Student: How does the starting design, a 92-residue minibinder, sit on this Pseudomonas phage tail protein?

Target: MAKSYAKPTLKDFPVTGEVTISLSKVKTLTVKIPDAAFDPYSNARLTLGVGSTSPTPVGAFTPLTEGEEGTPCKDVTMTLTNADLTAYLDKLVELRYEVSYESWDPDMSEPQLLRIKA

Starting binder: SLSKRRVLSEEEKAEFERRFEERIKNLDPNLSVSVEVEKKTLIILVFERDENGNERELFNIHVVIRPGMSFEELFERALSLFREAMERKRRQ

Folding the sequences together gives this model.
């Protein structure tokens, strides 16, 4: 049974289907991971994708749970820089997080759409 | 066996990475790995070098480091997951 994870949210931006990011105004984008029933030993990493292309991972994995009991980590965030987004100028990008635990086939979140502008 | 501590030292991580990469390069010399440890999870990123010399992440493996696991048990578990991932990739 594949898990479905809610899309990430963005600090300082409204929760909407599409968010416009101006690279001249935004130096870093703080990505917030919604609370969910993550399995023990789960980790997340951000991905960026355009259309049907394979998503590109960004940054390192961040733990979603602590200990064997799987206590949720509080206020999990990850950061994108404008350098991470430069390749997507004038494109509509799908921002997701991938969730992994002891496996080789991560579960992907729903996307937050980002419209990247200068 | 690994220390009673559940987190690999930097020396243990480096040795794991070296040995794991050596093992997988015997199967395919275009493969390489990078090993990270987050809390009690061993994370192995597997890269493949294409004909143009570009490297891409092929897949990653997450292995839980359980109390009392030896280095060899962790290594063999990681190889087991690697084999499953490679088998799936060959079918794609």
């Amino acid at each position: 049974m594949a898990k479905s994870y809610a899309k990430p949210t963005l600090k300082d931006f409204p929760v909407t289907g599409e968010v416009t990011i101006s690279l001249s105004k935004v130096k870093t984008l703080t990505v917030k991971i919604p609370d969910a029933a993550f399995d023990p030993y789960s980790n997340a990493r951000l991905t960026l994708g355009v259309g049907s292309t394979s998503p590109t991972p960004v940054g390192a994995f961040t733990p979603l749970t602590e200990g064997e009991e799987g206590t949720p980590c509080k206020d999990v965030t990850m950061t994108l820089t404008n350098a991470d987004l430069t390749a997507y100028l004038d494109k509509l990008v799908e921002l997701r997080y991938e969730v992994s635990y002891e496996s080789w086939d991560p579960d992907m979140s729903e996307p937050q759409l980002l419209r990247i502008k200068a | 066996s690994l220390s009673k501590r559940r987190v690999l030292s930097e020396e243990e991580k480096a040795e794991f990475e070296r040995r794991f990469e050596e093992r997988i390069k015997n199967l395919d010399p275009n493969l390489s790995v990078s090993v990270e440890v987050e809390k009690k999870t061993l994370i192995i990123l597997v890269f493949e070098r294409d004909e143009n010399g570009n490297e891409r992440e092929l897949f990653n493996i997450h292995v839980v480091i359980r109390p009392g696991m030896s280095f060899e048990e962790l290594f063999e578990r990681a190889l087991s997951l690697f084999r499953e991932a490679m088998e799936r990739k060959r079918r794609q």

Tutor: Its third strand runs alongside the target, with H62 pairing backbone to backbone with target S103. Its second helix covers target W104, while R66 and R77 form salt bridges with target E102. The structures are modeled, so every effect on binding is a prediction too. We compare each candidate with the reference, the best design so far.

Student: Is the E38F, K39E, E84W candidate predicted to bind more tightly than the start?

Tutor: No, less tightly. F38 extends beyond target P63 to N43, F61 and T62, and E39 stays against P63. But W84 only grazes target W104, where glutamate rested, a loss that may outweigh the gain.

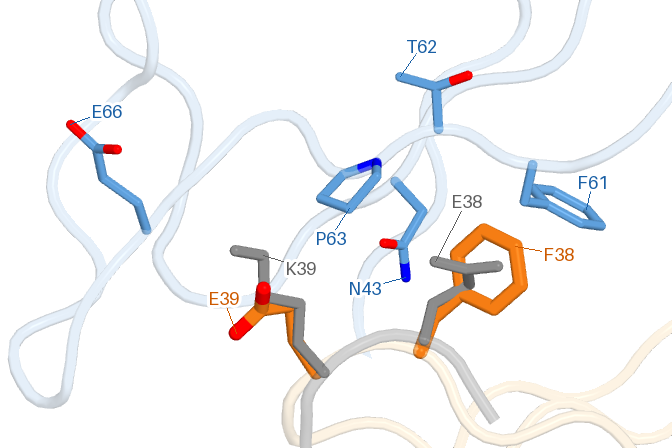
E38F and K39E near target F61 and P63, with old side chains gray, new ones orange and target residues blue. Dashes in these pictures mark polar contacts in a single prediction; the text follows the consensus of the predictions, so the two can differ.

Student: Should E38N with R88K be avoided?

Tutor: No, it boosts predicted binding and becomes the reference. K88 keeps arginine's contacts with target W104 and D105. N38 adds hydrogen bonds to target N43 and the F61 backbone, plausibly helping, although binder H62 loses its bond to N43.

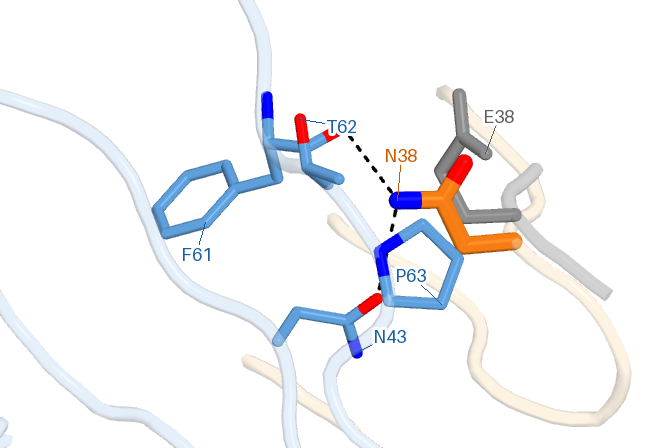
E38N beside target N43, F61 and P63.

Student: Where does L45F, H62F, A85V land relative to the reference?

Tutor: Below it, in predicted binding. F45 leans more fully on target F61, but F62 gives up histidine's contact with target N43. V85 still touches target W104, while binder L81 and E84 lose hold of that ring. Either loss could matter.

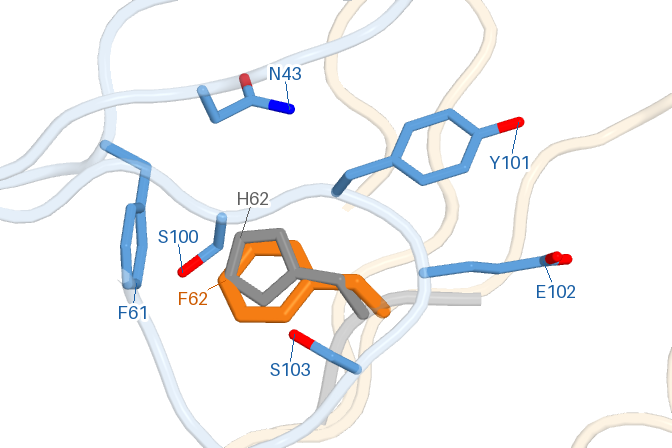
H62F among target N43, F61, S100 and Y101.

Student: Is N38L, L81F, A85G expected to bind more tightly?

Tutor: Yes, and all three replacements carry forward. L38 trades hydrogen bonds for packing across target N43, F61, T62 and P63. F81 shifts from target W104 to E102 and S103. G85 scarcely reaches W104, but binder F59 now meets it, and H62 regains its bond to target N43. No single replacement can take the credit.

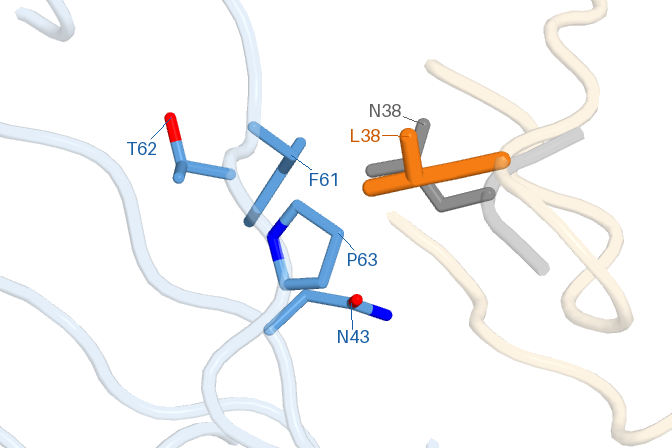
N38L with target N43, F61, T62 and P63.

Student: Should N60D, I61M, E84D be avoided?

Tutor: Yes, predicted binding drops. M61 gains contact with target W104. D60 adds a salt bridge to target R45 but sits near the like charge of target E98, and the shorter D84 loses glutamate's hydrogen bond to W104. Those costs may dominate.

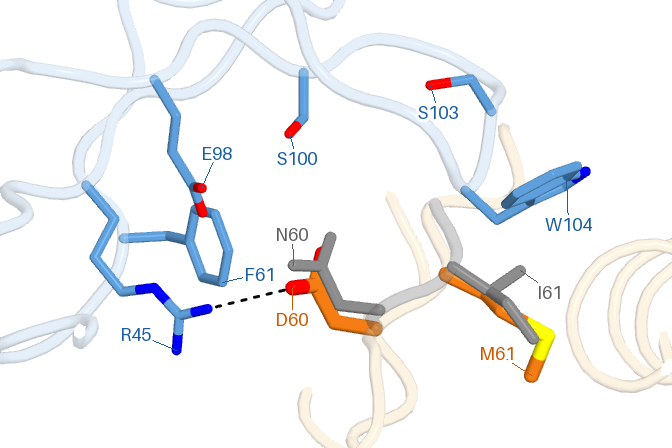
N60D and I61M near target R45, E98 and W104.

Student: Where does T41A, E84K, G85V land?

Tutor: Far below the reference, by prediction. A41, like threonine, makes little contact. V85 touches target W104 more than glycine does, but K84 cannot accept that ring's hydrogen bond. Binder L38 also slips off target F61, T62 and P63. The contacts don't clearly account for so large a fall.

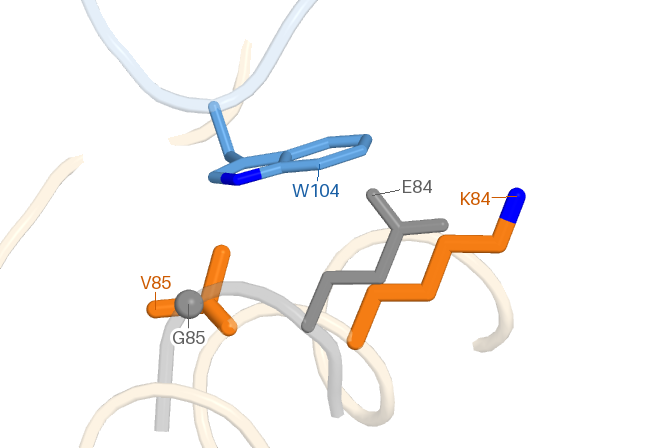
E84K and G85V beside target W104.

Student: Does L38P with K39R bind more tightly in the model?

Tutor: No, far less tightly. R39 swaps a salt bridge with target E66 for a hydrogen bond to the T65 backbone. P38 loses most of leucine's packing and, lacking a backbone NH, may also disturb the binder's first strand.

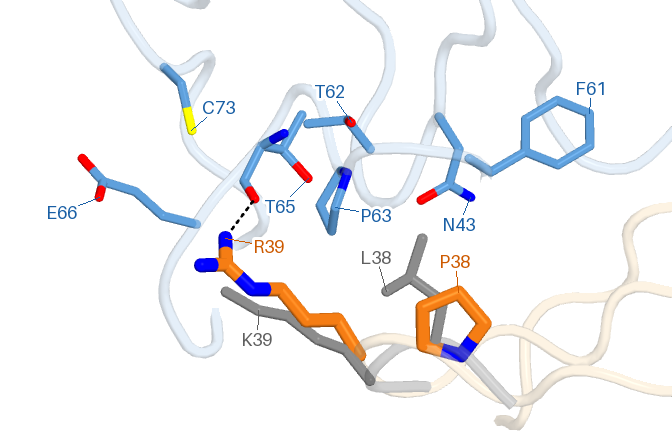
L38P and K39R near target P63, T65 and E66.

Student: Should L38P, K40F, R66Q be avoided?

Tutor: Yes, predicted binding falls. Proline again sheds leucine's packing. F40 lies against target Y41 and E68 without lysine's salt bridge, and Q66 loses the bridge to target E102. Proline is a recurring suspect, though never tested alone.

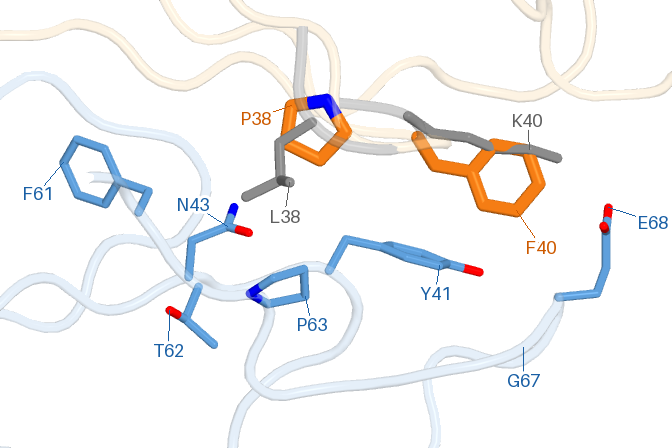
L38P and K40F near target Y41, N43 and E68.

Student: Where does K40Y, I44V, V64I land?

Tutor: Above the reference in predicted binding, so it takes over. Y40 replaces the salt bridge to target E68 with a hydrogen bond to its backbone, and lies against target Y41, G67 and E68. The larger I64 adds target Y101 to valine's contacts, while position 44 stays off the interface. Binder R5 and T41 also gain hydrogen bonds to target Y41. Together these may offset reduced packing by L38.

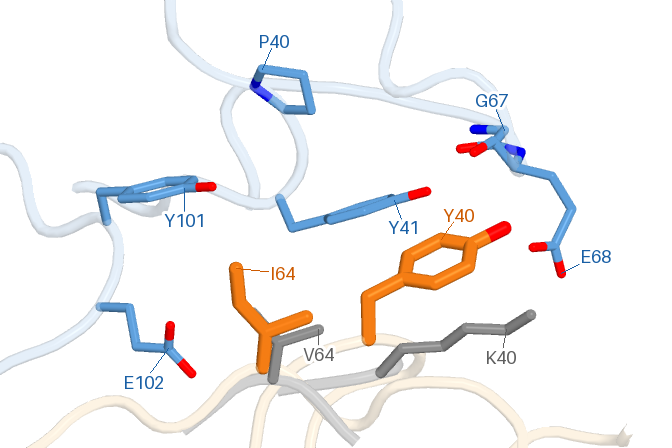
K40Y and V64I around target Y41, E68 and Y101.

Student: Is Y40R, H62L, I64K predicted to bind more tightly?

Tutor: No, much less tightly. R40 forms a salt bridge with target E68 but loses tyrosine's packing, and L62 cannot hydrogen-bond to target N43. K64 retains isoleucine's contacts, though possibly at the cost of partly burying a charge.

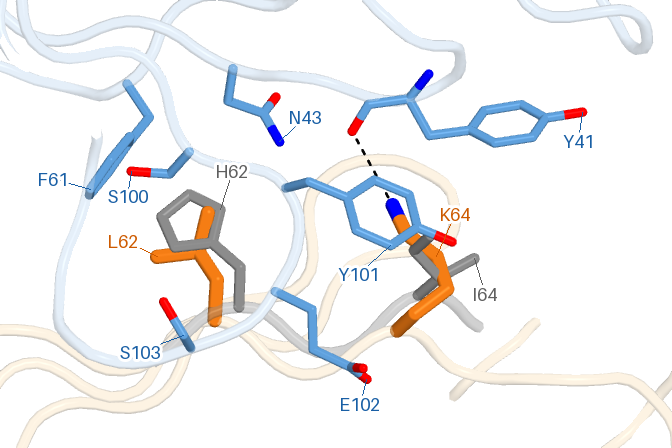
H62L and I64K near target Y41, N43 and E102.

Student: Should R5Y, V63I, F81L be avoided?

Tutor: Yes, they lower expected binding. Y5 still hydrogen-bonds to target Y41 but loses the salt bridge to E68, and position 63 remains marginal. L81 gives up most of phenylalanine's contact with target E102, S103 and W104, suggesting that a broad ring fits better there.

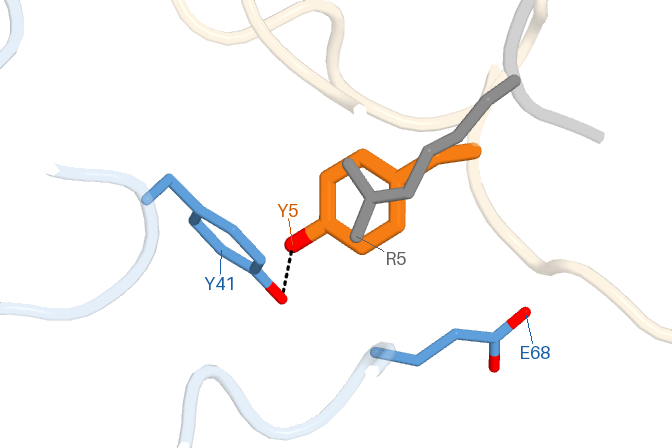
R5Y beside target Y41 and E68.

Student: Where does Y40K with G85Y land?

Tutor: On par in predicted binding, and the reference stays. K40 loses tyrosine's contact with target G67 and its bond to the E68 backbone. Y85 rests against target W104, and binder L38 recovers packing. Gains and losses may cancel, and position 85 apparently has room for bulk.

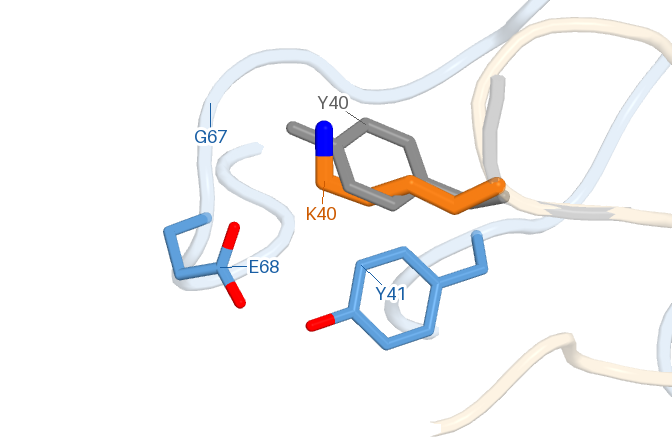
Y40K with target Y41, G67 and E68.

Student: Is H62Q, I64N, F81Q expected to bind more tightly?

Tutor: No, less tightly. Q62 hydrogen-bonds to target N43 and S100 but loses the F61 contact and backbone pairing with S103. N64 no longer reaches target Y101, and Q81 only brushes phenylalanine's partners. Polar bonds seem a poor substitute for the lost packing.

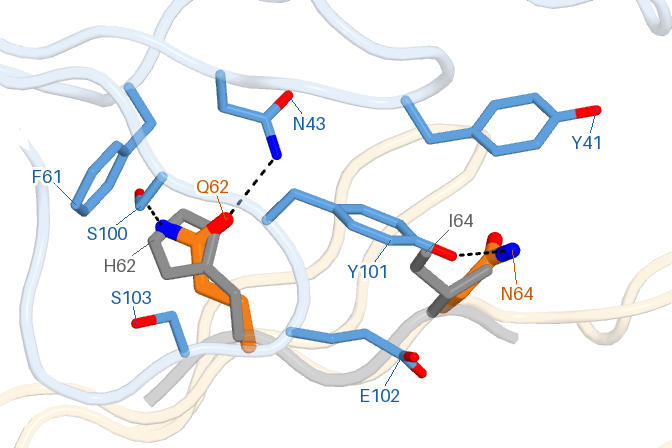
H62Q and I64N near target N43, S100 and Y101.

Student: Should E36Q, I64E, K88R be avoided?

Tutor: Not necessarily; the set is predicted to be neutral and isn't carried forward. E64 loses packing against target Y101 and E102 and brings like charges together, but keeps its backbone bond to E102. Q36 may compensate by newly hydrogen-bonding to the target F61 backbone. R88 touches target W104, as lysine does.

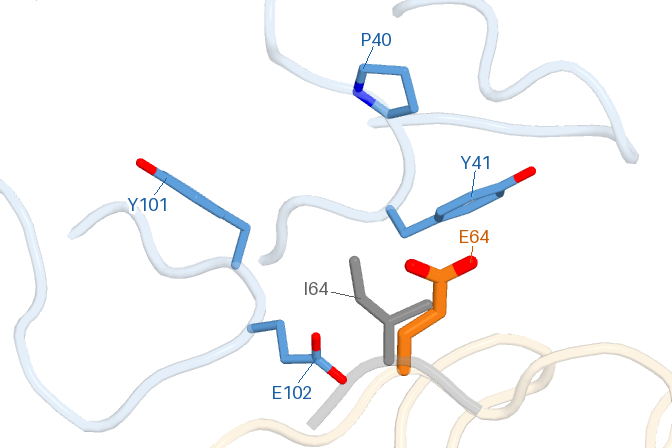
I64E among target Y41, Y101 and E102.

Student: Where does I64F with R77H land?

Tutor: Level in predicted binding, leaving the reference unchanged. F64 preserves isoleucine's contacts with target Y41, Y101 and E102. H77 loses the salt bridge to E102, so that bridge seems dispensable in this combination.

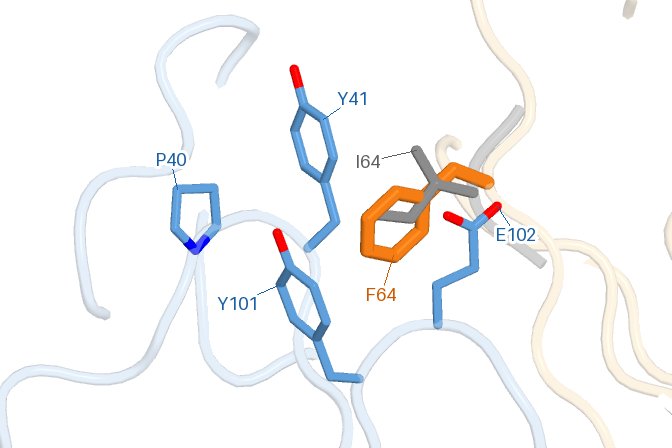
I64F beside target Y41, Y101 and E102.

Student: Is R5Q, E36F, I43M predicted to bind more tightly?

Tutor: No, less tightly. M43 meets target F61 as isoleucine does, while F36 loses even glutamate's faint contact with it. Q5 forfeits both the hydrogen bond to target Y41 and the salt bridge to E68, a plausible cause of the drop.

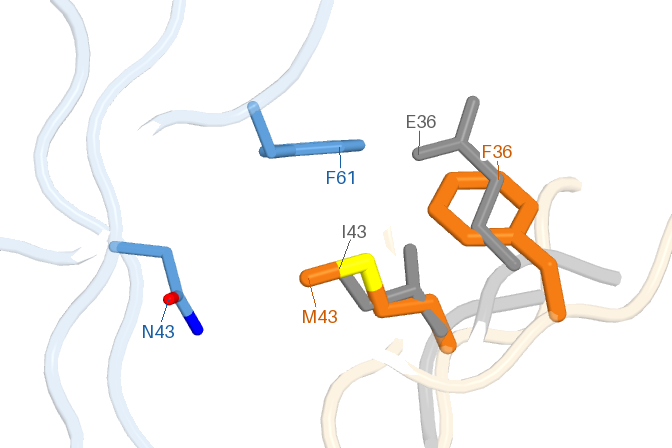
I43M and E36F with target N43 and F61.

Student: Which design is best overall?

Tutor: The reference reached with K40Y, I44V and V64I, which also carries L38, F81, G85 and K88. It is predicted to bind far better than the start, with a confidently modeled interface.

Final binder: SLSKRRVLSEEEKAEFERRFEERIKNLDPNLSVSVEVLKYTLIVLVFERDENGNERELFNIHVIIRPGMSFEELFERALSFFREGMEKKRRQ

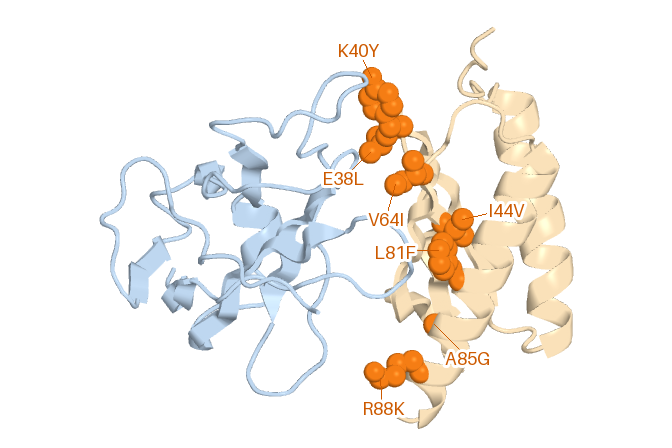
The whole final complex, target pale blue and binder pale orange, with side chains that differ from the start as orange spheres.

Student: What does this target want from a binder?

Tutor: The predictions favor a strand that hydrogen-bonds along target E102 and S103 through binder positions 62 and 64. Histidine suits 62, combining a bond to target N43 with packing against F61. Position 64 is more tolerant, with isoleucine or phenylalanine reaching target Y41 and Y101. Around target W104, they favor an aromatic F81 and the hydrogen-bond acceptor E84. Near target Y41 and E68, they favor a positive R5 and the ring of Y40, with nonpolar L38 beside target N43.

They disfavor candidates with proline at 38, aspartate at 60 or valine at 85, and those replacing R5, H62, F81 or E84. Since replacements always come in groups, each preference for a single position remains an inference.